Q: What chemical problem does this site on the integrase from Gammaproteobacteria pose for an antibody Fv?

The target is: MKPLLLEIHRITNGYARKGGKDNRAQQQRRMLAFGEFCIAQGAHSLGQVGGKHVIRYYRSEPMAELSDRTREAHYYALKQLWKLAEKQGCPPKPFTAERRQLPKQNR

The starting antibody is: VH: EVQLVESGAEVVKPGASVKMSCKASGYTFTDHIMHWIKQTPGQGLEWIGAIVPRYDITSYTQKFKVKATLTSDKSSSTAYMQLSSLTSEDSAVYFCARDGDNGDWSLAYWGQGTSVTVSS VL: DIVMTQSPASLTVSLGQRATISCRASKSVYRLKKHRLHWYQQRPGQPPKLLIYLASNLASGVPARFNGSGSGTDFTLNIHPVEEEDAATYYCQHSVEVPLTFGSGTKLEIK

Folding the sequences together gives this model.
């Protein structure tokens, strides 16, 4: 049972479909991908989802292998999710692949 | 015009399975959630679960998690529900219903119902 | 699961009078600034029909003699003036969380 994914779809469907642009549909897919990650972390509702999940998501292997542009697109999707879910503030920003790799690879 | 047309009545034996359909028209099938509801005289209306056809996301009331399986076919705009290991308690009318335009999970459009009778 | 309690189970109302149907939720259905409570009418042999969504908004094509009110856990459907075509069973339903649940129904008869 995946009630978190249904919750995300419920609050975002108007945004994703009434805008008439494929970009909003892609943002919803990214919101749902984040939701799947949060389920794997033990979250069952949007109330249980916070900045710690976002940070873990950026550090997950699938996300860490994506380009900086693609990770940033996920950030903008999560920023919109925060707005639609009426969460306080903004989600944490992603770190760049360049910054992540330089400290670890040179050591 | 939004329409949901369900498959015809089923008379089946205990232990069997049935698969019913809900053909949607008049809207973009992948833009909305399809819900399934059971109606009996003694239990009234019970939400079975829902499917999001665009993403194949499903969720069920715990009572129905093993009993029901929700699927959809985007190419034919049809949602399906399979009920397994039927008993007399599964005799009911089963509705499909689509959510409203605001994503509030009001059930704005309903199929005509599929009657299932489980008898020996 | 949220338990939805309707009262009365049945009522009989004279043509032109007021019918009042109550729905109580076992926990608040207020979420994201909206009362996620909906009302349905079901005539015999027909599927349910949405009357009221989000506690107080009339669904498309529903006459203004139907009125929804309430907040939190306590909600009311009023029908005034009652007409012969209103003979049906009425259900409340919440959508604040999964699973969605319905009230047990209220049968309205017209005398």
């Amino acid at each position: 049972m995946k009630p978190l994914l249904l919750e995300i779809h419920r609050i975002t469907n108007g945004y994703a479909r009434k805008g008439g642009k494929d970009n909003r549909a892609q943002q919803q897919r990214r919101m749902l991908a984040f939701g799947e990650f949060c389920i794997a972390q033990g979250a069952h509702s949007l109330g249980q989802v916070g900045g710690k999940h976002v940070i873990r998501y950026y550090r997950s292997e699938p996300m860490a292998e994506l380009s900086d542009r693609t990770r940033e697109a996920h950030y903008y999707a999560l920023k919109q999710l925060w707005k639609l879910a009426e969460k306080q503030g903004c989600p944490p920003k992603p770190f760049t692949a360049e910054r992540r790799q330089l400290p670890k690879q040179n050591r | 015009e939004v329409q949901l047309v369900e498959s015809g009545a089923e008379v089946v034996k205990p232990g069997a399975s049935v698969k019913m359909s809900c053909k949607a028209s008049g809207y973009t099938f992948t833009d909305h959630i399809m819900h399934w509801i059971k109606q009996t005289p003694g239990q009234g209306l019970e939400w079975i679960g829902a499917i999001v056809p665009r993403y194949d996301i499903t969720s069920y009331t715990q009572k129905f998690k093993v009993k029901a399986t929700l699927t959809s076919d985007k190419s034919s705009s049809t949602a399906y529900m399979q009920l397994s290991s039927l008993t007399s308690e599964d005799s009911a009318v089963y509705f499909c219903a689509r959510d409203g335009d605001n994503g509030d999970w009001s059930l704005a459009y309903w199929g005509q119902g599929t009657s299932v009778t489980v008898s020996s | 699961d949220i338990v939805m309690t309707q009262s009365p189970a049945s009522l009989t109302v004279s043509l032109g009078q007021r019918a009042t149907i109550s729905c109580r939720a076992s926990k608040s259905v207020y979420r994201l600034k909206k009362h996620r409570l909906h009302w349905y009418q079901q005539r015999p042999g027909q599927p349910p029909k949405l009357l009221i969504y989000l506690a107080s908004n009339l669904a498309s094509g529903v006459p203004a003699r139907f009125n929804g009110s309430g907040s939190g856990t306590d909600f009311t459907l009023n029908i005034h003036p009652v007409e012969e075509e209103d003979a049906a069973t009425y259900y409340c339903q919440h959508s604040v969380e999964v699973p969605l649940t319905f009230g047990s129904g209220t049968k309205l008869e017209i005398k």

A: The site is mostly helical and mixes leucines with charged and polar side chains, so a binder must cover nonpolar surface while satisfying the arginines and glutamates beside it. All structures and binding changes here are computed, with no measurement to confirm them.

HC and LC mark the antibody's heavy and light chains, each numbered sequentially; residues without a chain label are the target's.

Q: The opening round pairs HC p.Ser59Gly with HC p.Gly103Asp. What happens?

A: Beforehand, HC Ser59 rests against Leu6, and HC Gly103 grazes Arg10. The pair comes out far ahead in the prediction and becomes the current lead. HC Asp103 forms a salt bridge with Arg17 and hydrogen bonds with Asn13 and the Gly14 backbone. The LC Val96 backbone gains a hydrogen bond to Arg10, while HC Gly59 and HC Ile33 make only light contact. A carboxylate beside arginine is the likelier source of the gain, though the substitutions are not separated here.

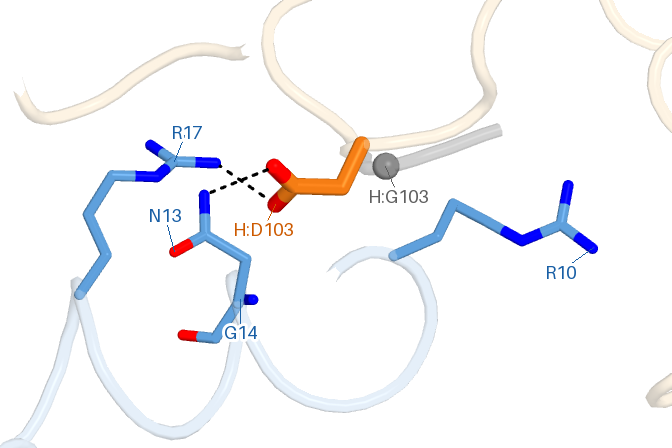
HC p.Gly103Asp is shown with Arg10, Asn13, Gly14 and Arg17, with the old side chain gray, the new one orange and target residues blue. Each close-up shows one of several predicted models, with close polar atoms joined by dashes; the text goes by what most predictions agree on, which may be fewer bonds.

Q: What about LC p.Arg31Tyr?

A: LC Arg31 makes a salt bridge with Glu7 but sits near the positive Arg10. Tyrosine is predicted to strengthen binding and is carried forward. It hydrogen-bonds to Glu7 and lies against both residues, probably relieving repulsion while still giving the glutamate a partner.

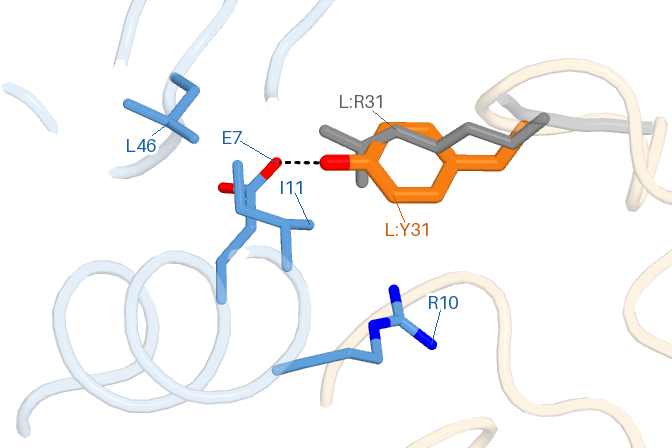
LC p.Arg31Tyr is shown near Glu7, Arg10 and Ile11.

Q: And HC p.His32Leu, HC p.Ile33Thr and HC p.Leu107Met together?

A: HC His32 brushes Arg17, HC Ile33 brushes Leu6, and HC Leu107 has no lasting target contact. The calculation favors the combination, which becomes the current lead. The new leucine lightly meets Asn13 and Arg17, the threonine grazes His9, and the methionine stays unengaged. Hydrogen bonds from HC Asp31 to Arg17 and HC Asp103 to Gly14 disappear, so the contacts do not explain the gain.

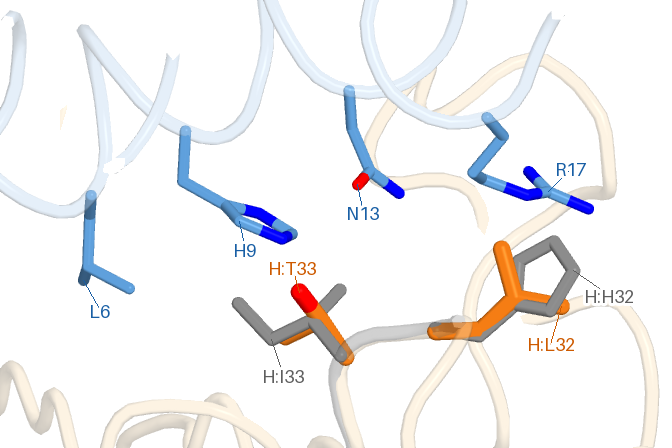
HC p.His32Leu and HC p.Ile33Thr appear with Leu6, His9, Asn13 and Arg17.

Q: How do HC p.Leu32His, HC p.Val52Ile and HC p.Asp104Ser fare?

A: HC Val52 sits against His9, while HC Leu32 skims Asn13 and Arg17 and HC Asp104 skims Arg10. Predicted binding is reduced, so the current lead stays. HC Ile52 reaches Leu6 as well as His9, but HC Ile57 loses Leu6, and packing by HC Asp103 on Arg10 and HC Trp105 on Glu7 is lost. The added bulk may displace neighbors, although either accompanying substitution could be responsible.

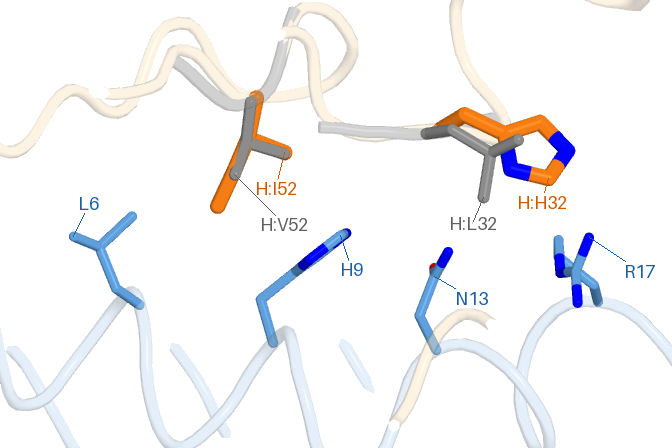
HC p.Val52Ile and HC p.Leu32His appear with Leu6, His9, Asn13 and Arg17.

Q: What follows from HC p.Arg54Ser, HC p.Asp103Ala and LC p.Ser95Gly?

A: HC Arg54 hardly reaches Asn13, HC Asp103 engages Arg10, Asn13 and Arg17, and the LC Ser95 backbone hydrogen-bonds to Arg10. This set comes out behind in the prediction. Both the alanine and the glycine bond to Arg10 through their backbones, but alanine cannot replace the aspartate's salt bridge to Arg17 or its bond to Asn13. That is the most plausible cost.

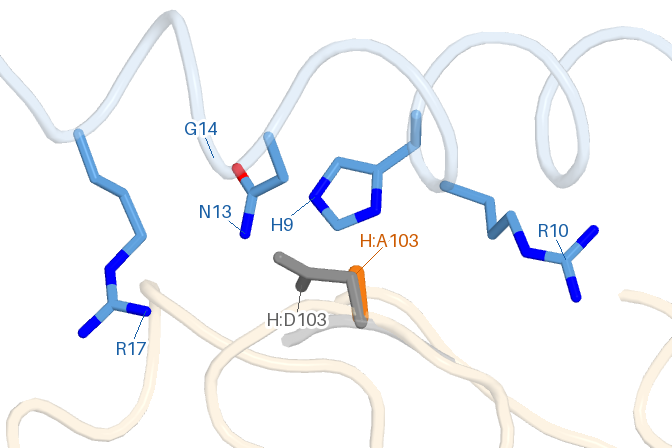
HC p.Asp103Ala is drawn with Arg10, Asn13 and Arg17.

Q: What does LC p.Leu32Ile do?

A: LC Leu32 nestles against Ile11, Ala85 and Glu86. Predicted binding is essentially unchanged, and leucine stays. Isoleucine covers the same patch, suggesting that either shape fits. A new salt bridge from LC Lys33 to Glu86 brings no evident net benefit.

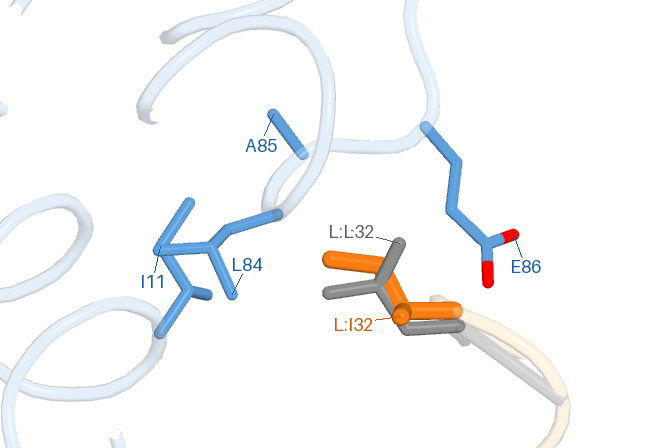
LC p.Leu32Ile is drawn with Ile11, Leu84, Ala85 and Glu86.

Q: And HC p.Arg54Ser with HC p.Gly59Ile?

A: The arginine has only glancing contact with Asn13, as does the glycine with Met1 and Leu6. The pair is strongly disfavored by the calculation. HC Ser54 grazes His9, and HC Ile59 presses against Met1 and Leu6. Meanwhile HC Ile57 loses its packing with Leu32, HC Asp103 with Arg10, and HC Trp105 with Glu7. A bulky residue at HC position 59 may make its own contacts at the expense of the wider fit.

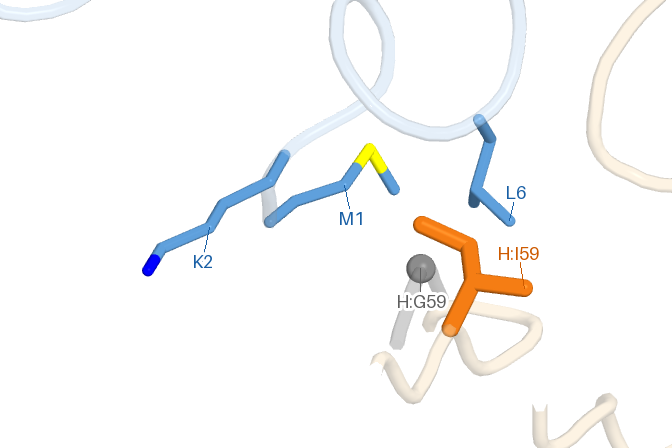
HC p.Gly59Ile is shown beside Met1, Lys2 and Leu6.

Q: What about HC p.Gly59Ser alone?

A: This replaces the same lightly touching glycine with the starting residue. The prediction is about level, and glycine is retained. Serine regains Leu6 as HC Ile57 loses it. Either small residue seems acceptable, which points to HC Asp103 as the main contributor in the opening round.

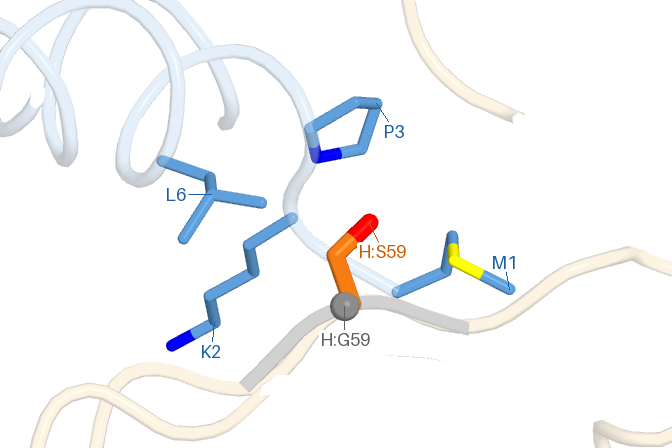
HC p.Gly59Ser is shown beside Met1, Lys2, Pro3 and Leu6.

Q: How does the round with HC p.Val52His, HC p.Gly59Gln and LC p.Lys33Tyr go?

A: In the current lead, the valine contacts His9, the glycine skims Met1 and Leu6, and the lysine lies along Glu86. Predicted binding is greatly reduced. The variant cannot be placed reliably on the target, so its contacts are unknown. Crowding at HC positions 52 and 59 is only a possibility.

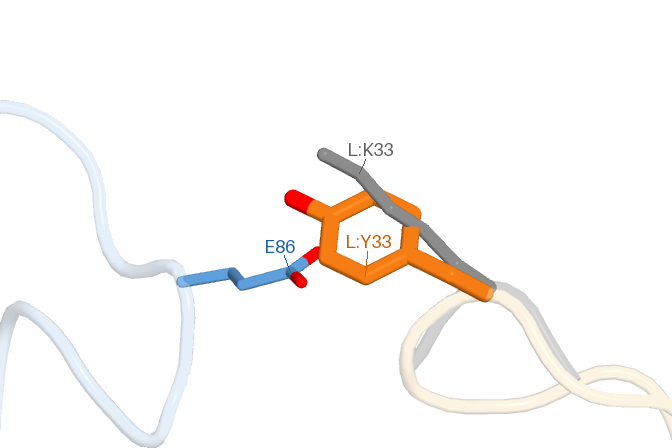
LC p.Lys33Tyr is shown near Glu86, with the variant laid onto the current lead's pose.

Q: What of HC p.Asp101Ala with LC p.Leu32Pro?

A: HC Asp101 hydrogen-bonds to Arg17 through its backbone, and LC Leu32 covers Ile11, Ala85 and Glu86. The modelled interface deteriorates. Alanine keeps the backbone bond, but proline gives up Ala85, and neighboring LC Tyr31 loses its bond to Glu7. Some contacts form elsewhere, yet proline's constrained backbone may reshape this light-chain loop unfavorably. Removing a negative charge near Arg17 could also matter.

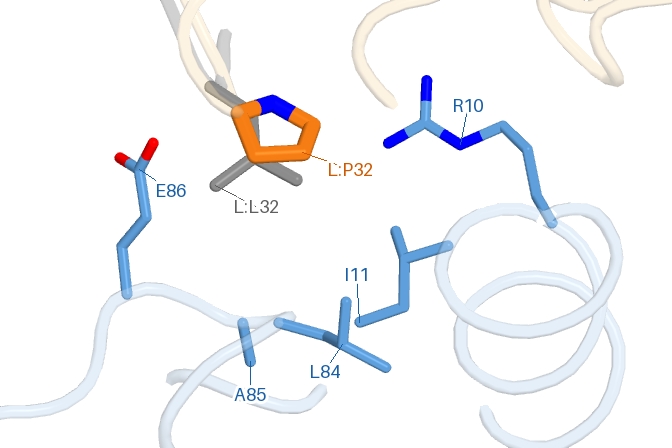
LC p.Leu32Pro appears with Ile11, Ala85 and Glu86.

Q: And LC p.Arg36His?

A: LC Arg36 holds a positive charge close to Arg10. The calculation shows no clear preference, so arginine remains. Histidine hydrogen-bonds to Arg10, which looks more suitable, and the contacts do not explain why no gain follows.

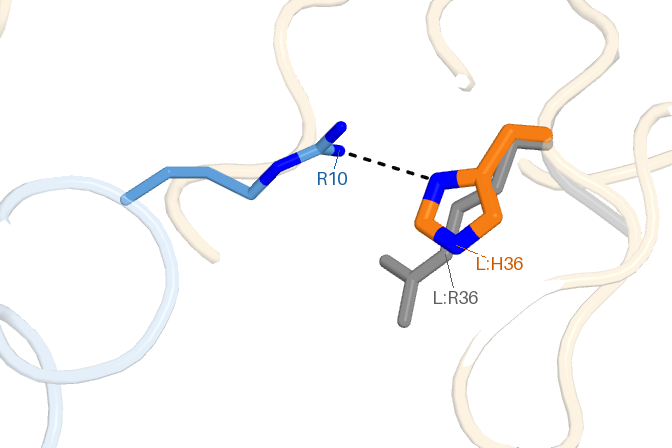
LC p.Arg36His appears beside Arg10.

Q: What happens with HC p.Tyr55Trp and LC p.Tyr31Arg?

A: HC Tyr55 lies against His9, Gln28, Arg29 and Leu32 and hydrogen-bonds to Gln28. LC Tyr31 bonds to Glu7 and leans on Arg10. The pair is predicted to weaken binding. Tryptophan loses His9 but keeps the rest, while arginine restores both the Glu7 salt bridge and the like charge near Arg10. Since this undoes an earlier gain, tryptophan's own effect is uncertain.

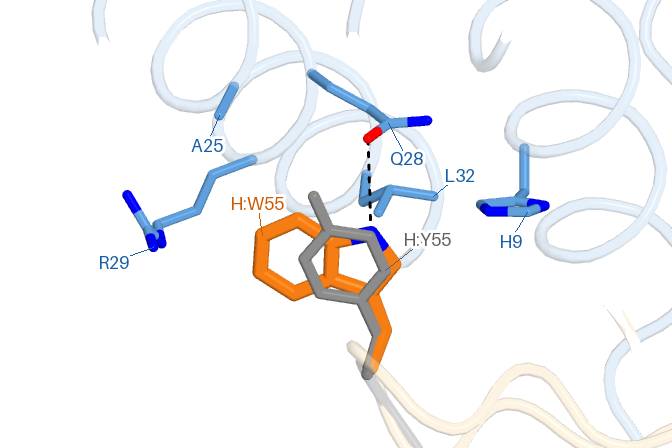
HC p.Tyr55Trp is drawn with His9, Gln28, Arg29 and Leu32.

Q: What does HC p.Thr58Met change?

A: HC Thr58 just reaches Met1, Lys2 and Leu6. Predicted binding stays about the same, and the substitution is not kept. Methionine only brushes Lys2 and Leu6, suggesting a peripheral position.

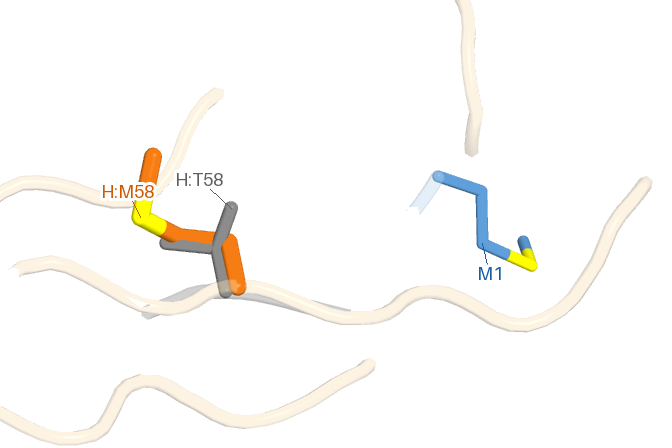
HC p.Thr58Met is drawn with Met1.

Q: How about HC p.Asp101Glu, LC p.Glu97Asp and LC p.Val98Leu?

A: The HC Asp101 backbone bonds to Arg17, LC Glu97 grazes Arg10, and LC Val98 rests on Pro3. The variant roughly ties in the prediction, leaving the current lead in place. The backbone bond persists, LC Asp97 makes no steady contact, and LC Leu98 touches Leu6 as well as Pro3. Each substitution preserves its chemical class, which probably accounts for the tolerance.

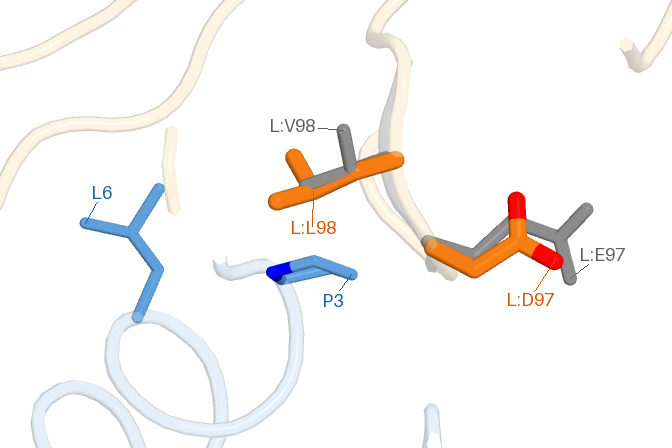
LC p.Val98Leu and LC p.Glu97Asp are shown with Pro3 and Leu6.

Q: And HC p.Gly59Ile with LC p.Tyr31Phe and LC p.Val96His?

A: The glycine skims Met1 and Leu6, the tyrosine engages Glu7 and Arg10, and the valine's backbone bonds to Arg10. This variant comes out far behind in the prediction. Isoleucine again meets Met1 and Leu6, while HC Ile57 loses Leu6 and HC Tyr55 loses His9. Phenylalanine touches Glu7 but has no hydroxyl to bond with it, and histidine only grazes Arg10. Crowding and lost hydrogen bonds may both contribute.

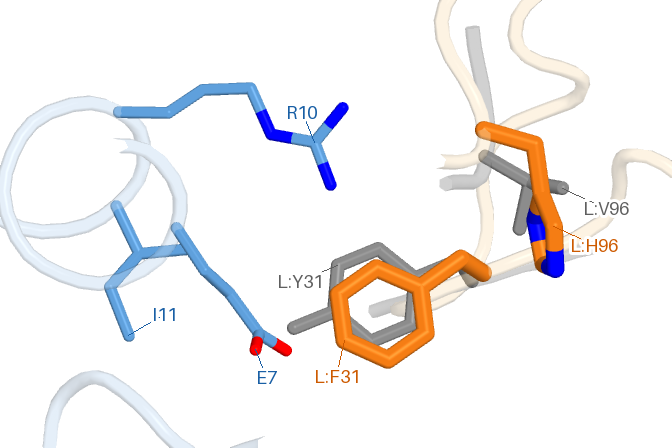
LC p.Tyr31Phe and LC p.Val96His are shown with Glu7, Arg10 and Ile11.

Q: Which design is best overall?

A: The one from the third round, which is far ahead of the start in predicted binding and has a confidently modelled interface. It carries HC p.His32Leu, HC p.Ile33Thr, HC p.Ser59Gly, HC p.Gly103Asp, HC p.Leu107Met and LC p.Arg31Tyr.

Its sequence is: VH: EVQLVESGAEVVKPGASVKMSCKASGYTFTDLTMHWIKQTPGQGLEWIGAIVPRYDITGYTQKFKVKATLTSDKSSSTAYMQLSSLTSEDSAVYFCARDGDNDDWSMAYWGQGTSVTVSS VL: DIVMTQSPASLTVSLGQRATISCRASKSVYYLKKHRLHWYQQRPGQPPKLLIYLASNLASGVPARFNGSGSGTDFTLNIHPVEEEDAATYYCQHSVEVPLTFGSGTKLEIK

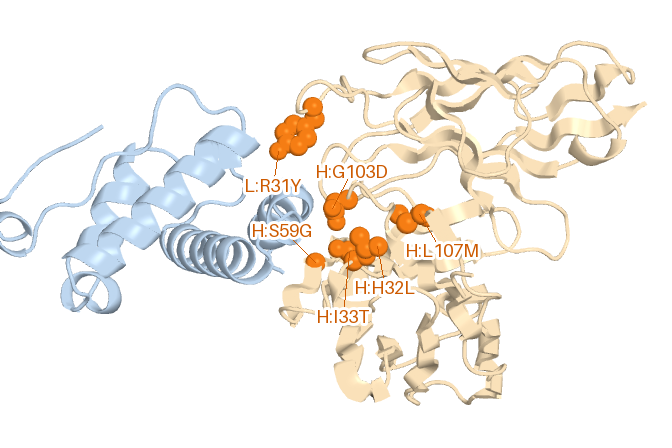
The whole complex is shown with the target pale blue, the binder pale orange and side chains that differ from the start as orange spheres.

Q: What does this target want from a binder?

A: The predictions favor a carboxylate at HC position 103, facing Asn13 and Arg17, and a neutral, hydrogen-bonding tyrosine at LC position 31, beside Glu7 and Arg10. Backbone groups complete the polar network: LC Ser95 and LC Val96 with Arg10, HC Asp31 with Asn13, and HC Asp101 with Arg17.

Aromatic and aliphatic side chains supply the packing. HC Val52, HC Tyr55, HC Ile57 and HC Trp105 cover the surface around Leu6, His9 and Leu32, while LC Leu32 covers Ile11 and Ala85, and LC Val98 meets Pro3. Those light-chain positions tolerate similar aliphatic residues.

The calculations favor keeping HC position 59 small and avoiding arginine at LC position 31. Variants with extra bulk at HC position 52 or proline at LC position 32 are also disfavored, though these warnings, like that against bulk at HC position 59, rest on combined substitutions.